# Side-chain swaps in a nanobody against a bacterial DUF433 protein

The starting design is a 115-residue nanobody that sits against a largely helical surface of a bacterial DUF433 domain-containing protein.

Target sequence: MSRPPRILRKPGVCGGDACVRGTRIPVWTLVRMRQLGVPEAEILRSYPSLRAADLAHAWTYAEAHREQIEQAIRENEEDE

Starting design: QLQLVESGGGLVQAGGSMRLSCAASRNLDLFAMGWHRQAPGKQRELVAKIKYASPDYADSVKGRFTISRDNTKNTVYLQMNSLKVEDTAVYYCAALRLGGRSEYWGQGTQVTVSS

Here is the predicted structure of the unmutated complex.
Amino acid sequence: MSRPPRILRKPGVCGGDACVRGTRIPVWTLVRMRQLGVPEAEILRSYPSLRAADLAHAWTYAEAHREQIEQAIRENEEDE
Amino acid sequence: QLQLVESGGGLVQAGGSMRLSCAASRNLDLFAMGWHRQAPGKQRELVAKIKYASPDYADSVKGRFTISRDNTKNTVYLQMNSLKVEDTAVYYCAALRLGGRSEYWGQGTQVTVSS
Repeated sequence: MSRPPRILRKPGVCGGDACVRGTRIPVWTLVRMRQLGVPEAEILRSYPSLRAADLAHAWTYAEAHREQIEQAIRENEEDE
Repeated sequence: QLQLVESGGGLVQAGGSMRLSCAASRNLDLFAMGWHRQAPGKQRELVAKIKYASPDYADSVKGRFTISRDNTKNTVYLQMNSLKVEDTAVYYCAALRLGGRSEYWGQGTQVTVSS
């Protein structure tokens, strides 16, 4: 409880999106990769600074902030 | 929108090396990135692509070319080693939005390999 959270949301960092602490990797991006069927092993290879525990924290955060994450995903999509 | 600008092309002797860069106007995390080339009188062909951390290459360049990306710099690279005269072409950077249909292309950079 006294440790800084693994997922941080700060103005000016990741455009204000929730990110894995110490990185600029937004939680919504990780969630979108999962939705697109990317295995966790490939996500970890894409971001060498991440550990499996970081993904676990990201998933827990996304479950607790479902609307926030879904909105961020929608806002990023510019499909035809 | 996504803008792509290639650089790094030029003249190189056969057997030499060259690195192409593709600078993007925004983050590339959710894009599949690729390099294509078009030699005079030929159709544009895929050279290399990278989806997340998974690269894939045309048979003609395997072992000689390496695609990589640095998403913190919004940049994709093509390292070309052991260049051959047949590698002479205009090289184009391309992006395909994952989960969608949007496709973006740069204007190309000329690579000329002399014997």

All structures and outcomes here are computational predictions, untested by experiment. Residues are numbered sequentially along each chain, without an antibody numbering scheme.

In the binder's CDR1, D29 rests on target T29 and Y47 and hydrogen-bonds to the latter, while L30 lies against target W28, T29 and R32. In CDR2, Y52 covers target M33, V38 and E42, A53 meets target R45 and S46, and S54 hydrogen-bonds to target E42. In CDR3, R97 reaches target N76 and E77, and S102 hydrogen-bonds to target E80.

Each variant is built from and compared with the working design, the best one so far.

## 1. Position 52

If Y is swapped to F at position 52, the binder is predicted to bind more strongly. The ring keeps its contacts with target M33, V38 and E42, and binder S102 gains packing against target E80. Removing the hydroxyl may suit the partly nonpolar patch around the ring. The swap is kept.

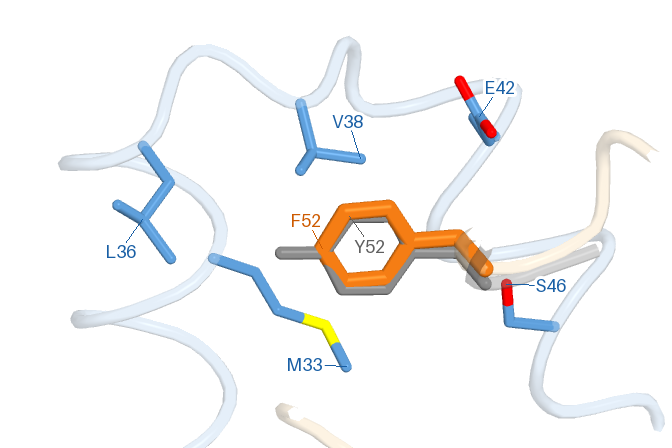
Y to F at position 52, with the old side chain gray, the new one orange, and target M33, L36, V38, E42 and S46 blue. In every panel, a dashed line is a polar contact in that particular model; a bond that most other predictions lack is treated as absent in the text.

## 2. Position 56

For D to E at position 56, predicted binding is essentially flat. Neither acid makes a lasting target contact from this CDR2 site, so the extra methylene probably has little to act on. The working design retains D56.

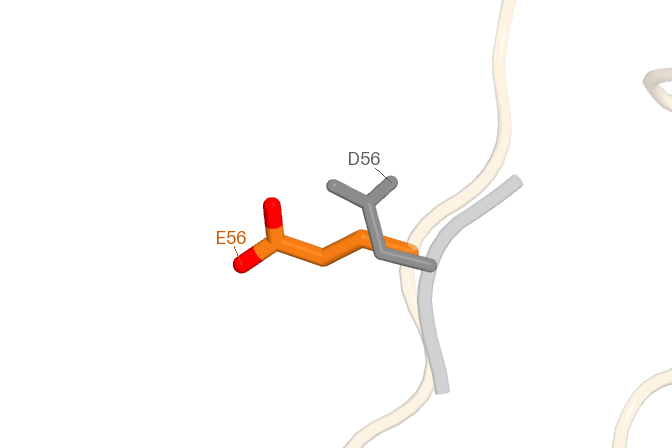
D to E at position 56, with no target residue near enough to show.

## 3. Position 102

Once S becomes Y at position 102, the binder is expected to hold the target more loosely. Tyrosine still lies against target E80 but loses serine's hydrogen bond to it, while binder R26 gains contact with target D79. The rigid ring may fit this site poorly. S102 stays.

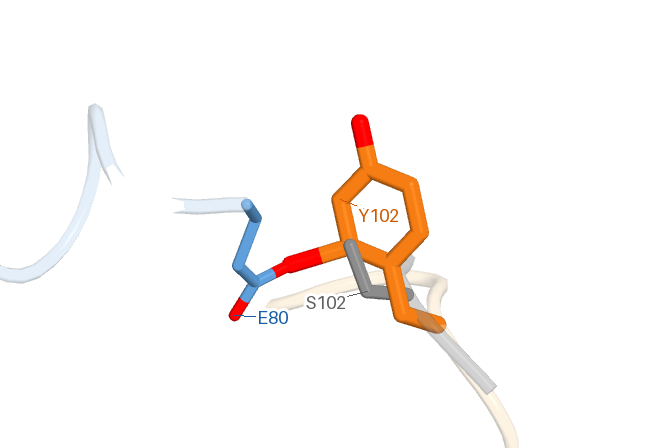
S to Y at position 102, beside target E80.

## 4. Positions 56, 98 and 101

The complex bearing D to E at position 56, L to V at position 98 and R to D at position 101 is predicted to be tighter. In CDR3, V98 settles against target L36, which leucine only grazed. D101 gives up arginine's faint contact with target E80, and E56 remains off the interface.

Binder S54 adds a backbone hydrogen bond to target E42, while binder L30 and S102 lose packing against target T29 and E80, respectively. The nonpolar contact at position 98 is a plausible contributor, but this variant cannot separate the swaps. All three enter the working design.

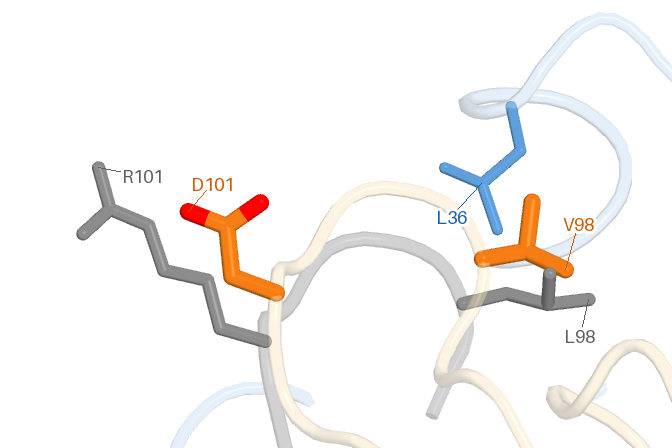
L to V at position 98 and R to D at position 101, with target L36.

## 5. Positions 28, 31 and 102

With L to I at position 28, F to M at position 31 and S to R at position 102, the binder roughly matches the working design in predicted affinity. Neither CDR1 position steadily touches the target, before or after. R102 trades the hydrogen bond to target E80 for a glancing contact with target D79, and binder L30 regains target T29. None of the swaps is kept.

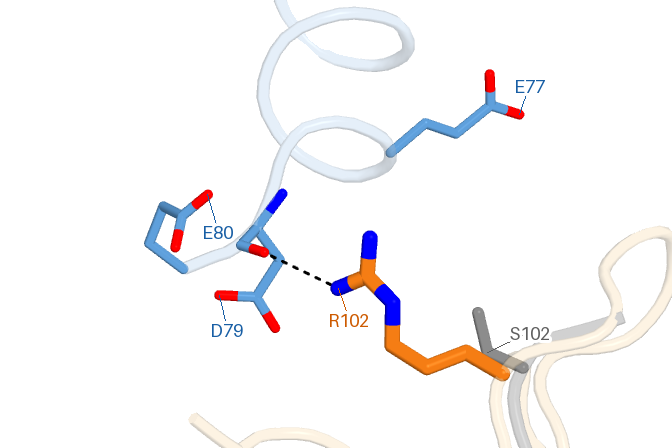
S to R at position 102, with target E77, D79 and E80.

## 6. Position 102

Incorporating S to R at position 102 alone leaves computed affinity about the same. Arginine finds no stable partner despite the nearby target acids. The hydrogen bond to target E80 disappears at no evident cost, suggesting that it contributes little. The working design is unchanged.

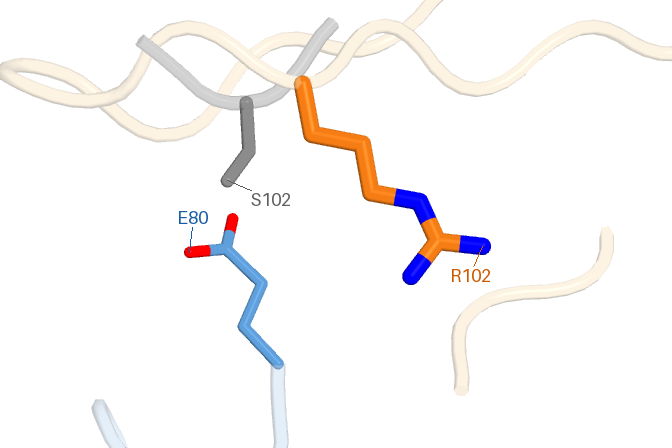
S to R at position 102, near target E80.

## 7. Position 98

If V reverts to L at position 98, the binder is predicted to bind less strongly. Contact with target L36 becomes marginal, although binder L30 regains target T29 and binder R97 hydrogen-bonds to the backbone of target N76. This isolates one swap from variant 4 and suggests that the shorter, beta-branched valine fits better here. V98 stays.

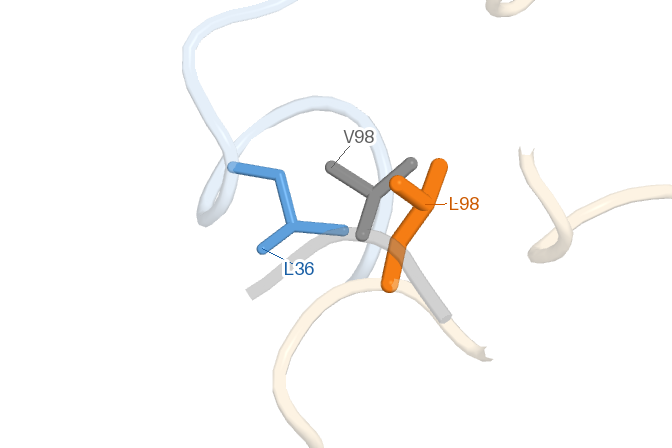
V to L at position 98, beside target L36.

## 8. Positions 54, 98 and 99

For S to A at position 54, V to L at position 98 and G to E at position 99, predicted binding is sharply down. A54 loses both hydrogen bonds to target E42, and L98 leaves target L36. E99 forms a salt bridge with target R32 but sits near the like charge of target E77. Binder R26 replaces R97 as a hydrogen-bond partner of target N76. Any of the swaps could contribute, and all are dropped.

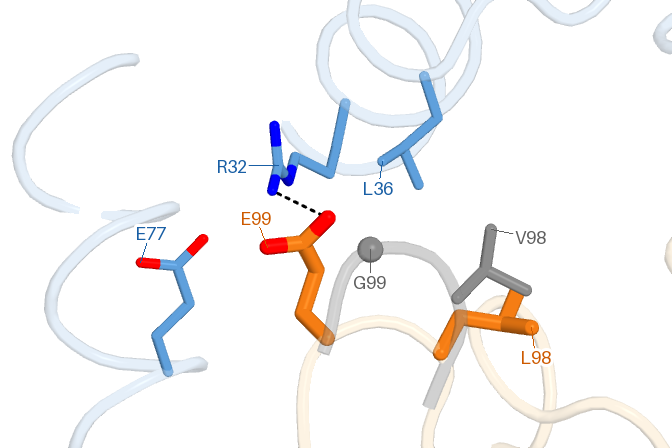
G to E at position 99 and V to L at position 98, with target R32, L36 and E77.

## 9. Position 53

Once A becomes G at position 53, modelled binding is far looser. Alanine rests on target R45 and makes a backbone hydrogen bond to target E42, whereas glycine merely brushes target E42 and S46. Losing the methyl group probably both removes packing and makes CDR2 more flexible. A53 is retained.

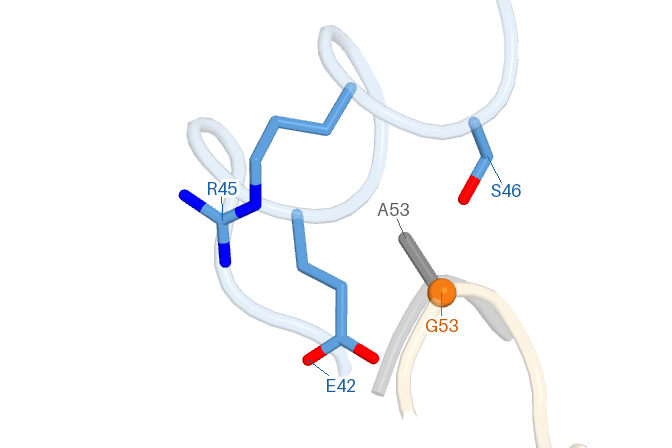
A to G at position 53, with target E42, R45 and S46.

## 10. Position 33

The complex bearing M to V at position 33 of the binder is predicted to be tighter. This CDR1 residue has no persistent target contact in either form, and binder D29 loses its packing against target T29. The contacts do not explain the gain, though an indirect effect on loop shape is possible. V33 joins the working design.

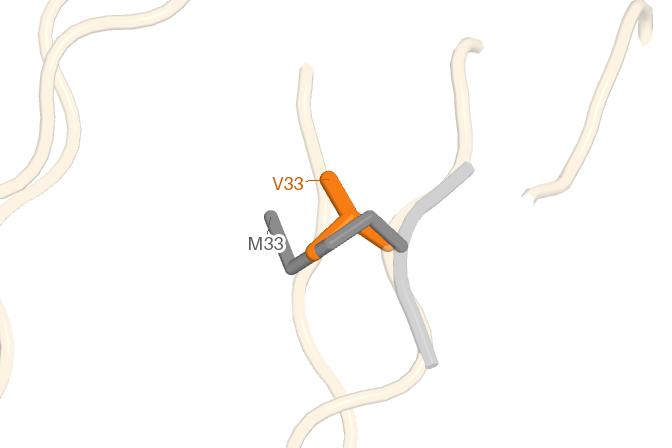
M to V at binder position 33, with no target residue close enough to draw.

## 11. Position 99

With G to F at position 99, the binder is predicted to underperform the working design. Glycine hardly reaches target L36, while the ring lies against both L36 and E77, and binder N71 gains a hydrogen bond to the backbone of target S46. However, binder V98 loses its hold on target L36, so the ring may displace a more useful contact. G99 stays.

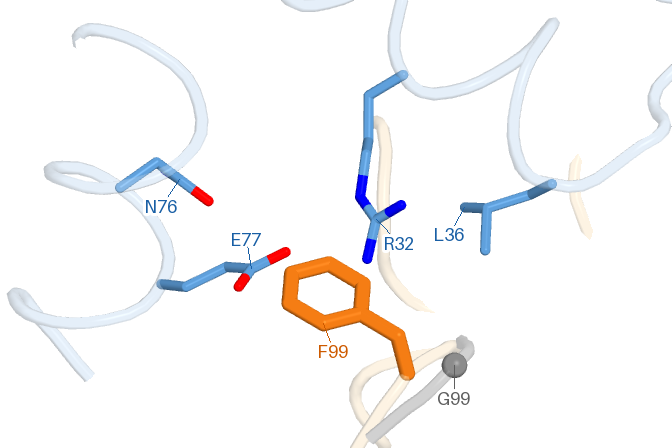
G to F at position 99, with target R32, L36, N76 and E77.

## 12. Position 53

Incorporating A to R at position 53 greatly reduces predicted affinity. Arginine keeps the backbone hydrogen bond to target E42 and contacts target R45 and S46, but brings its positive charge close to that of R45. Binder S54 also loses its backbone bond to target E42. Repulsion and crowding are likely causes, and the swap is discarded.

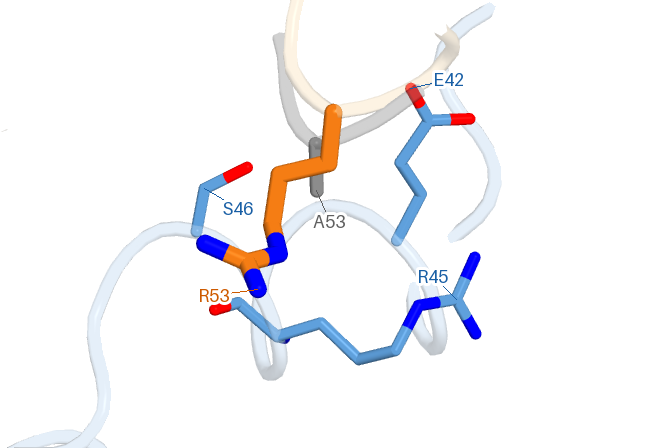
A to R at position 53, with target E42, R45 and S46.

## 13. Position 52

If F is swapped to T at position 52, the binder is expected to bind far less strongly. The variant cannot be placed reliably on the target, so its contacts are unknown. Threonine is probably too small and polar to replace a ring spanning target M33, V38 and E42. F52 stays.

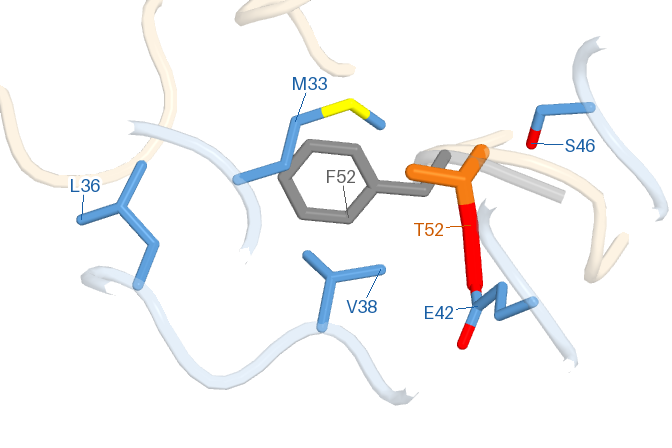
F to T at position 52, with target M33, L36, V38, E42 and S46.

## 14. Position 52

For F to N at position 52, computed binding is steeply down, again without a trustworthy binding geometry. A polar amide offers little of the ring's nonpolar surface, supporting the inference that covering target M33 and V38 helps anchor the binder. The swap is not kept.

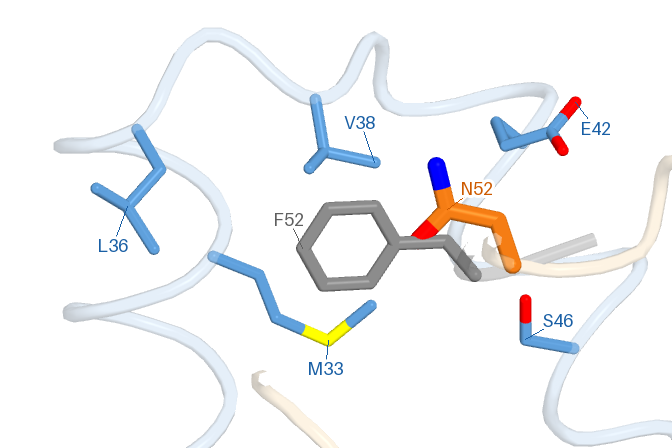
F to N at position 52, with target M33, L36, V38, E42 and S46.

## 15. Positions 52, 54 and 98

Once it carries F to Y at position 52, S to L at position 54 and V to L at position 98, the binder is predicted to bind far more loosely. Y52 retains only target V38, L54 loses both hydrogen bonds to target E42, and L98 just skims target L36. Binder A53 shifts its backbone bond from target E42 to S46, and binder R26 gains a salt bridge with target D79.

The swaps at 52 and 98 each undo a favorable change, so the share due to position 54 is unknown. None is carried forward.

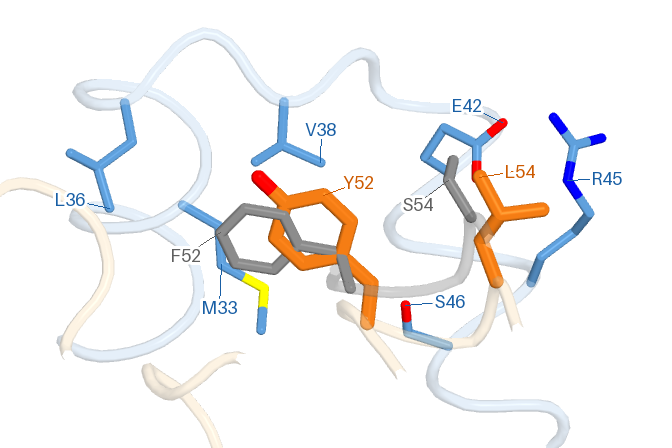
F to Y at position 52 and S to L at position 54, with target M33, L36, V38, E42, R45 and S46.

## 16. Position 29

The complex bearing D to I at position 29 is modelled as looser. Isoleucine touches target M33 and Y47, but its side chain cannot keep the hydrogen bond to Y47. Binder L30 loses target M33, while binder N71 bonds to the backbone of target S46. The new contacts apparently fail to repay those lost, and D29 stays.

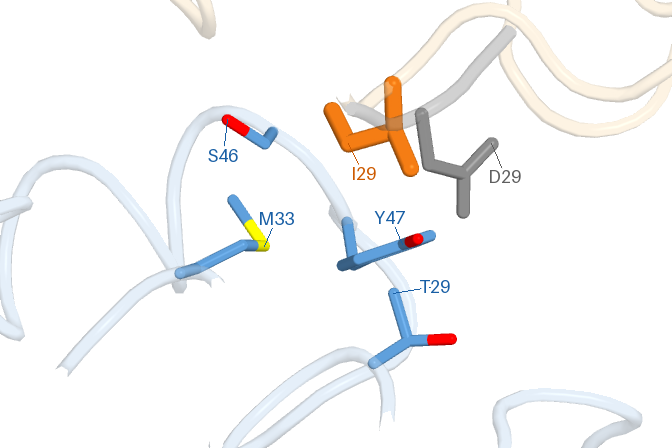
D to I at position 29, with target T29, M33, S46 and Y47.

## 17. Position 102

With S to R at position 102, now alongside binder V33, predicted binding about matches the working design. As in variant 6, the hydrogen bond to target E80 goes and arginine makes no lasting contact in its place. S102 is retained.

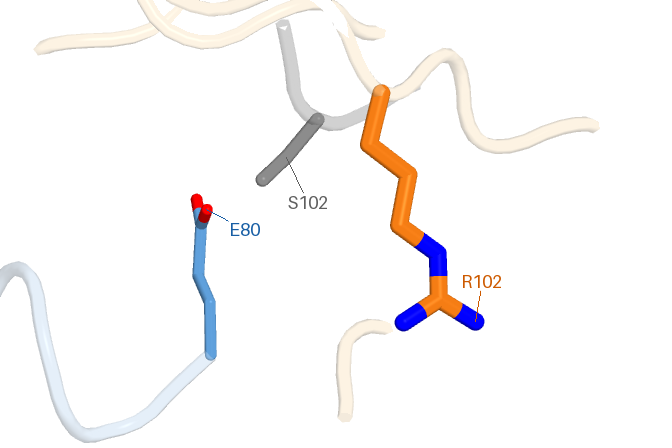
S to R at position 102, shown with target E80.

## 18. Positions 29, 97 and 102

Incorporating D to V at position 29, R to Q at position 97 and S to Y at position 102 severely reduces predicted affinity. No dependable pose emerges. The replaced side chains supplied hydrogen bonds to target Y47, N76 and E80, respectively, and R97 also formed a salt bridge with target E80. Removing so many polar links may explain the drop, but no single swap can be blamed. All are discarded.

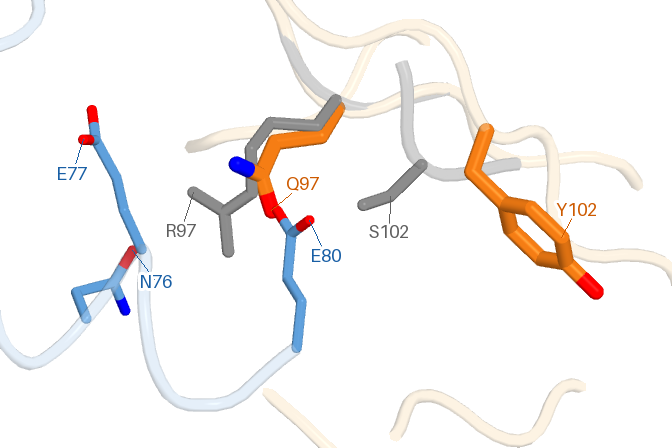
R to Q at position 97 and S to Y at position 102, overlaid on the working design's pose, with target N76, E77 and E80.

## 19. Position 29

If D is swapped to W at position 29, the binder is predicted to bind much less strongly. Tryptophan spreads over target I25, P26, T29 and Y47, and a backbone hydrogen bond to Y47 replaces aspartate's bond. Binder A53 gains a backbone bond to target S46, but binder L30 loses target M33 and binder S54 loses its backbone bond to target E42. The bulky ring may shift both loops. D29 stays.

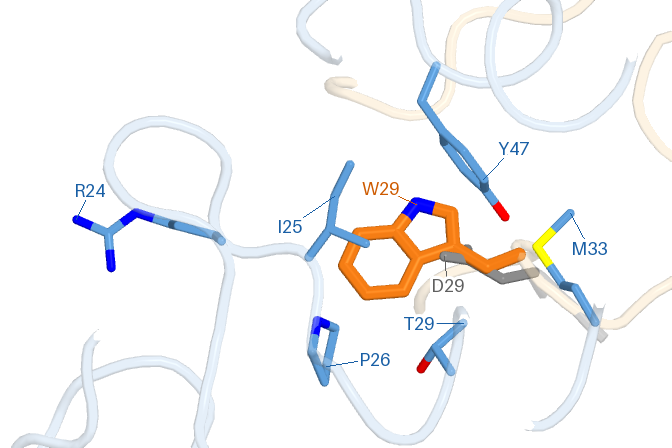
D to W at position 29, with target R24, I25, P26, T29, M33 and Y47.

## The resulting design

Variant 10 is the best overall, with predicted binding far better than that of the starting design. It carries M to V at position 33, Y to F at position 52, D to E at position 56, L to V at position 98 and R to D at position 101. Its interface is modelled with confidence.

Final sequence: QLQLVESGGGLVQAGGSMRLSCAASRNLDLFAVGWHRQAPGKQRELVAKIKFASPEYADSVKGRFTISRDNTKNTVYLQMNSLKVEDTAVYYCAALRVGGDSEYWGQGTQVTVSS

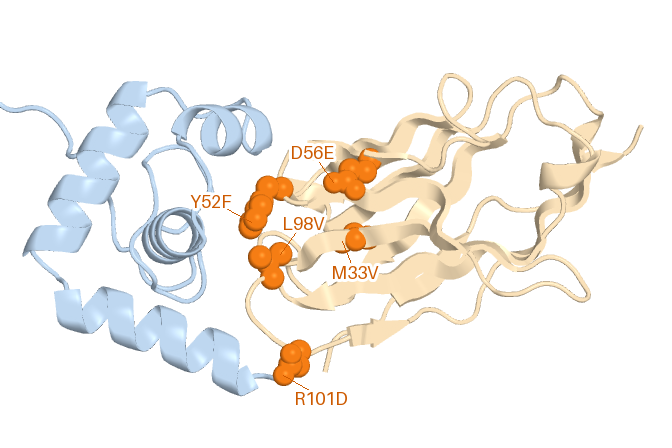
The whole final complex, with the target pale blue, the binder pale orange and side chains that differ from the start as orange spheres.

## What the predictions favor

The predictions favor a closely fitted CDR2. Binder position 52 does best with a nonpolar aromatic ring over target M33, V38 and E42, and position 53 with a small alanine beside target R45. Serine at 54 hydrogen-bonds twice to target E42, although it is only ever changed together with other residues.

In CDR1, aspartate at 29, bonded to target Y47, is preferred to the hydrophobic replacements tried. Binder L30, never varied, supplies packing along target W28, T29, R32 and M33. Valine at binder position 33 helps without steady target contact.

In CDR3, the preference is for compact valine at 98 against target L36, next to glycine at 99. Binder R97 pairs with target N76 and E80, though its contribution is not isolated. Position 102 accepts serine or arginine, and position 56 either acid.

The changes to avoid are small polar residues at 52, glycine or arginine at 53, large hydrophobic groups at 29, leucine at 98, and aromatic rings at 99 or 102. In these predictions, a larger side chain that touches more of the target tends not to pay when it disturbs contacts already in place.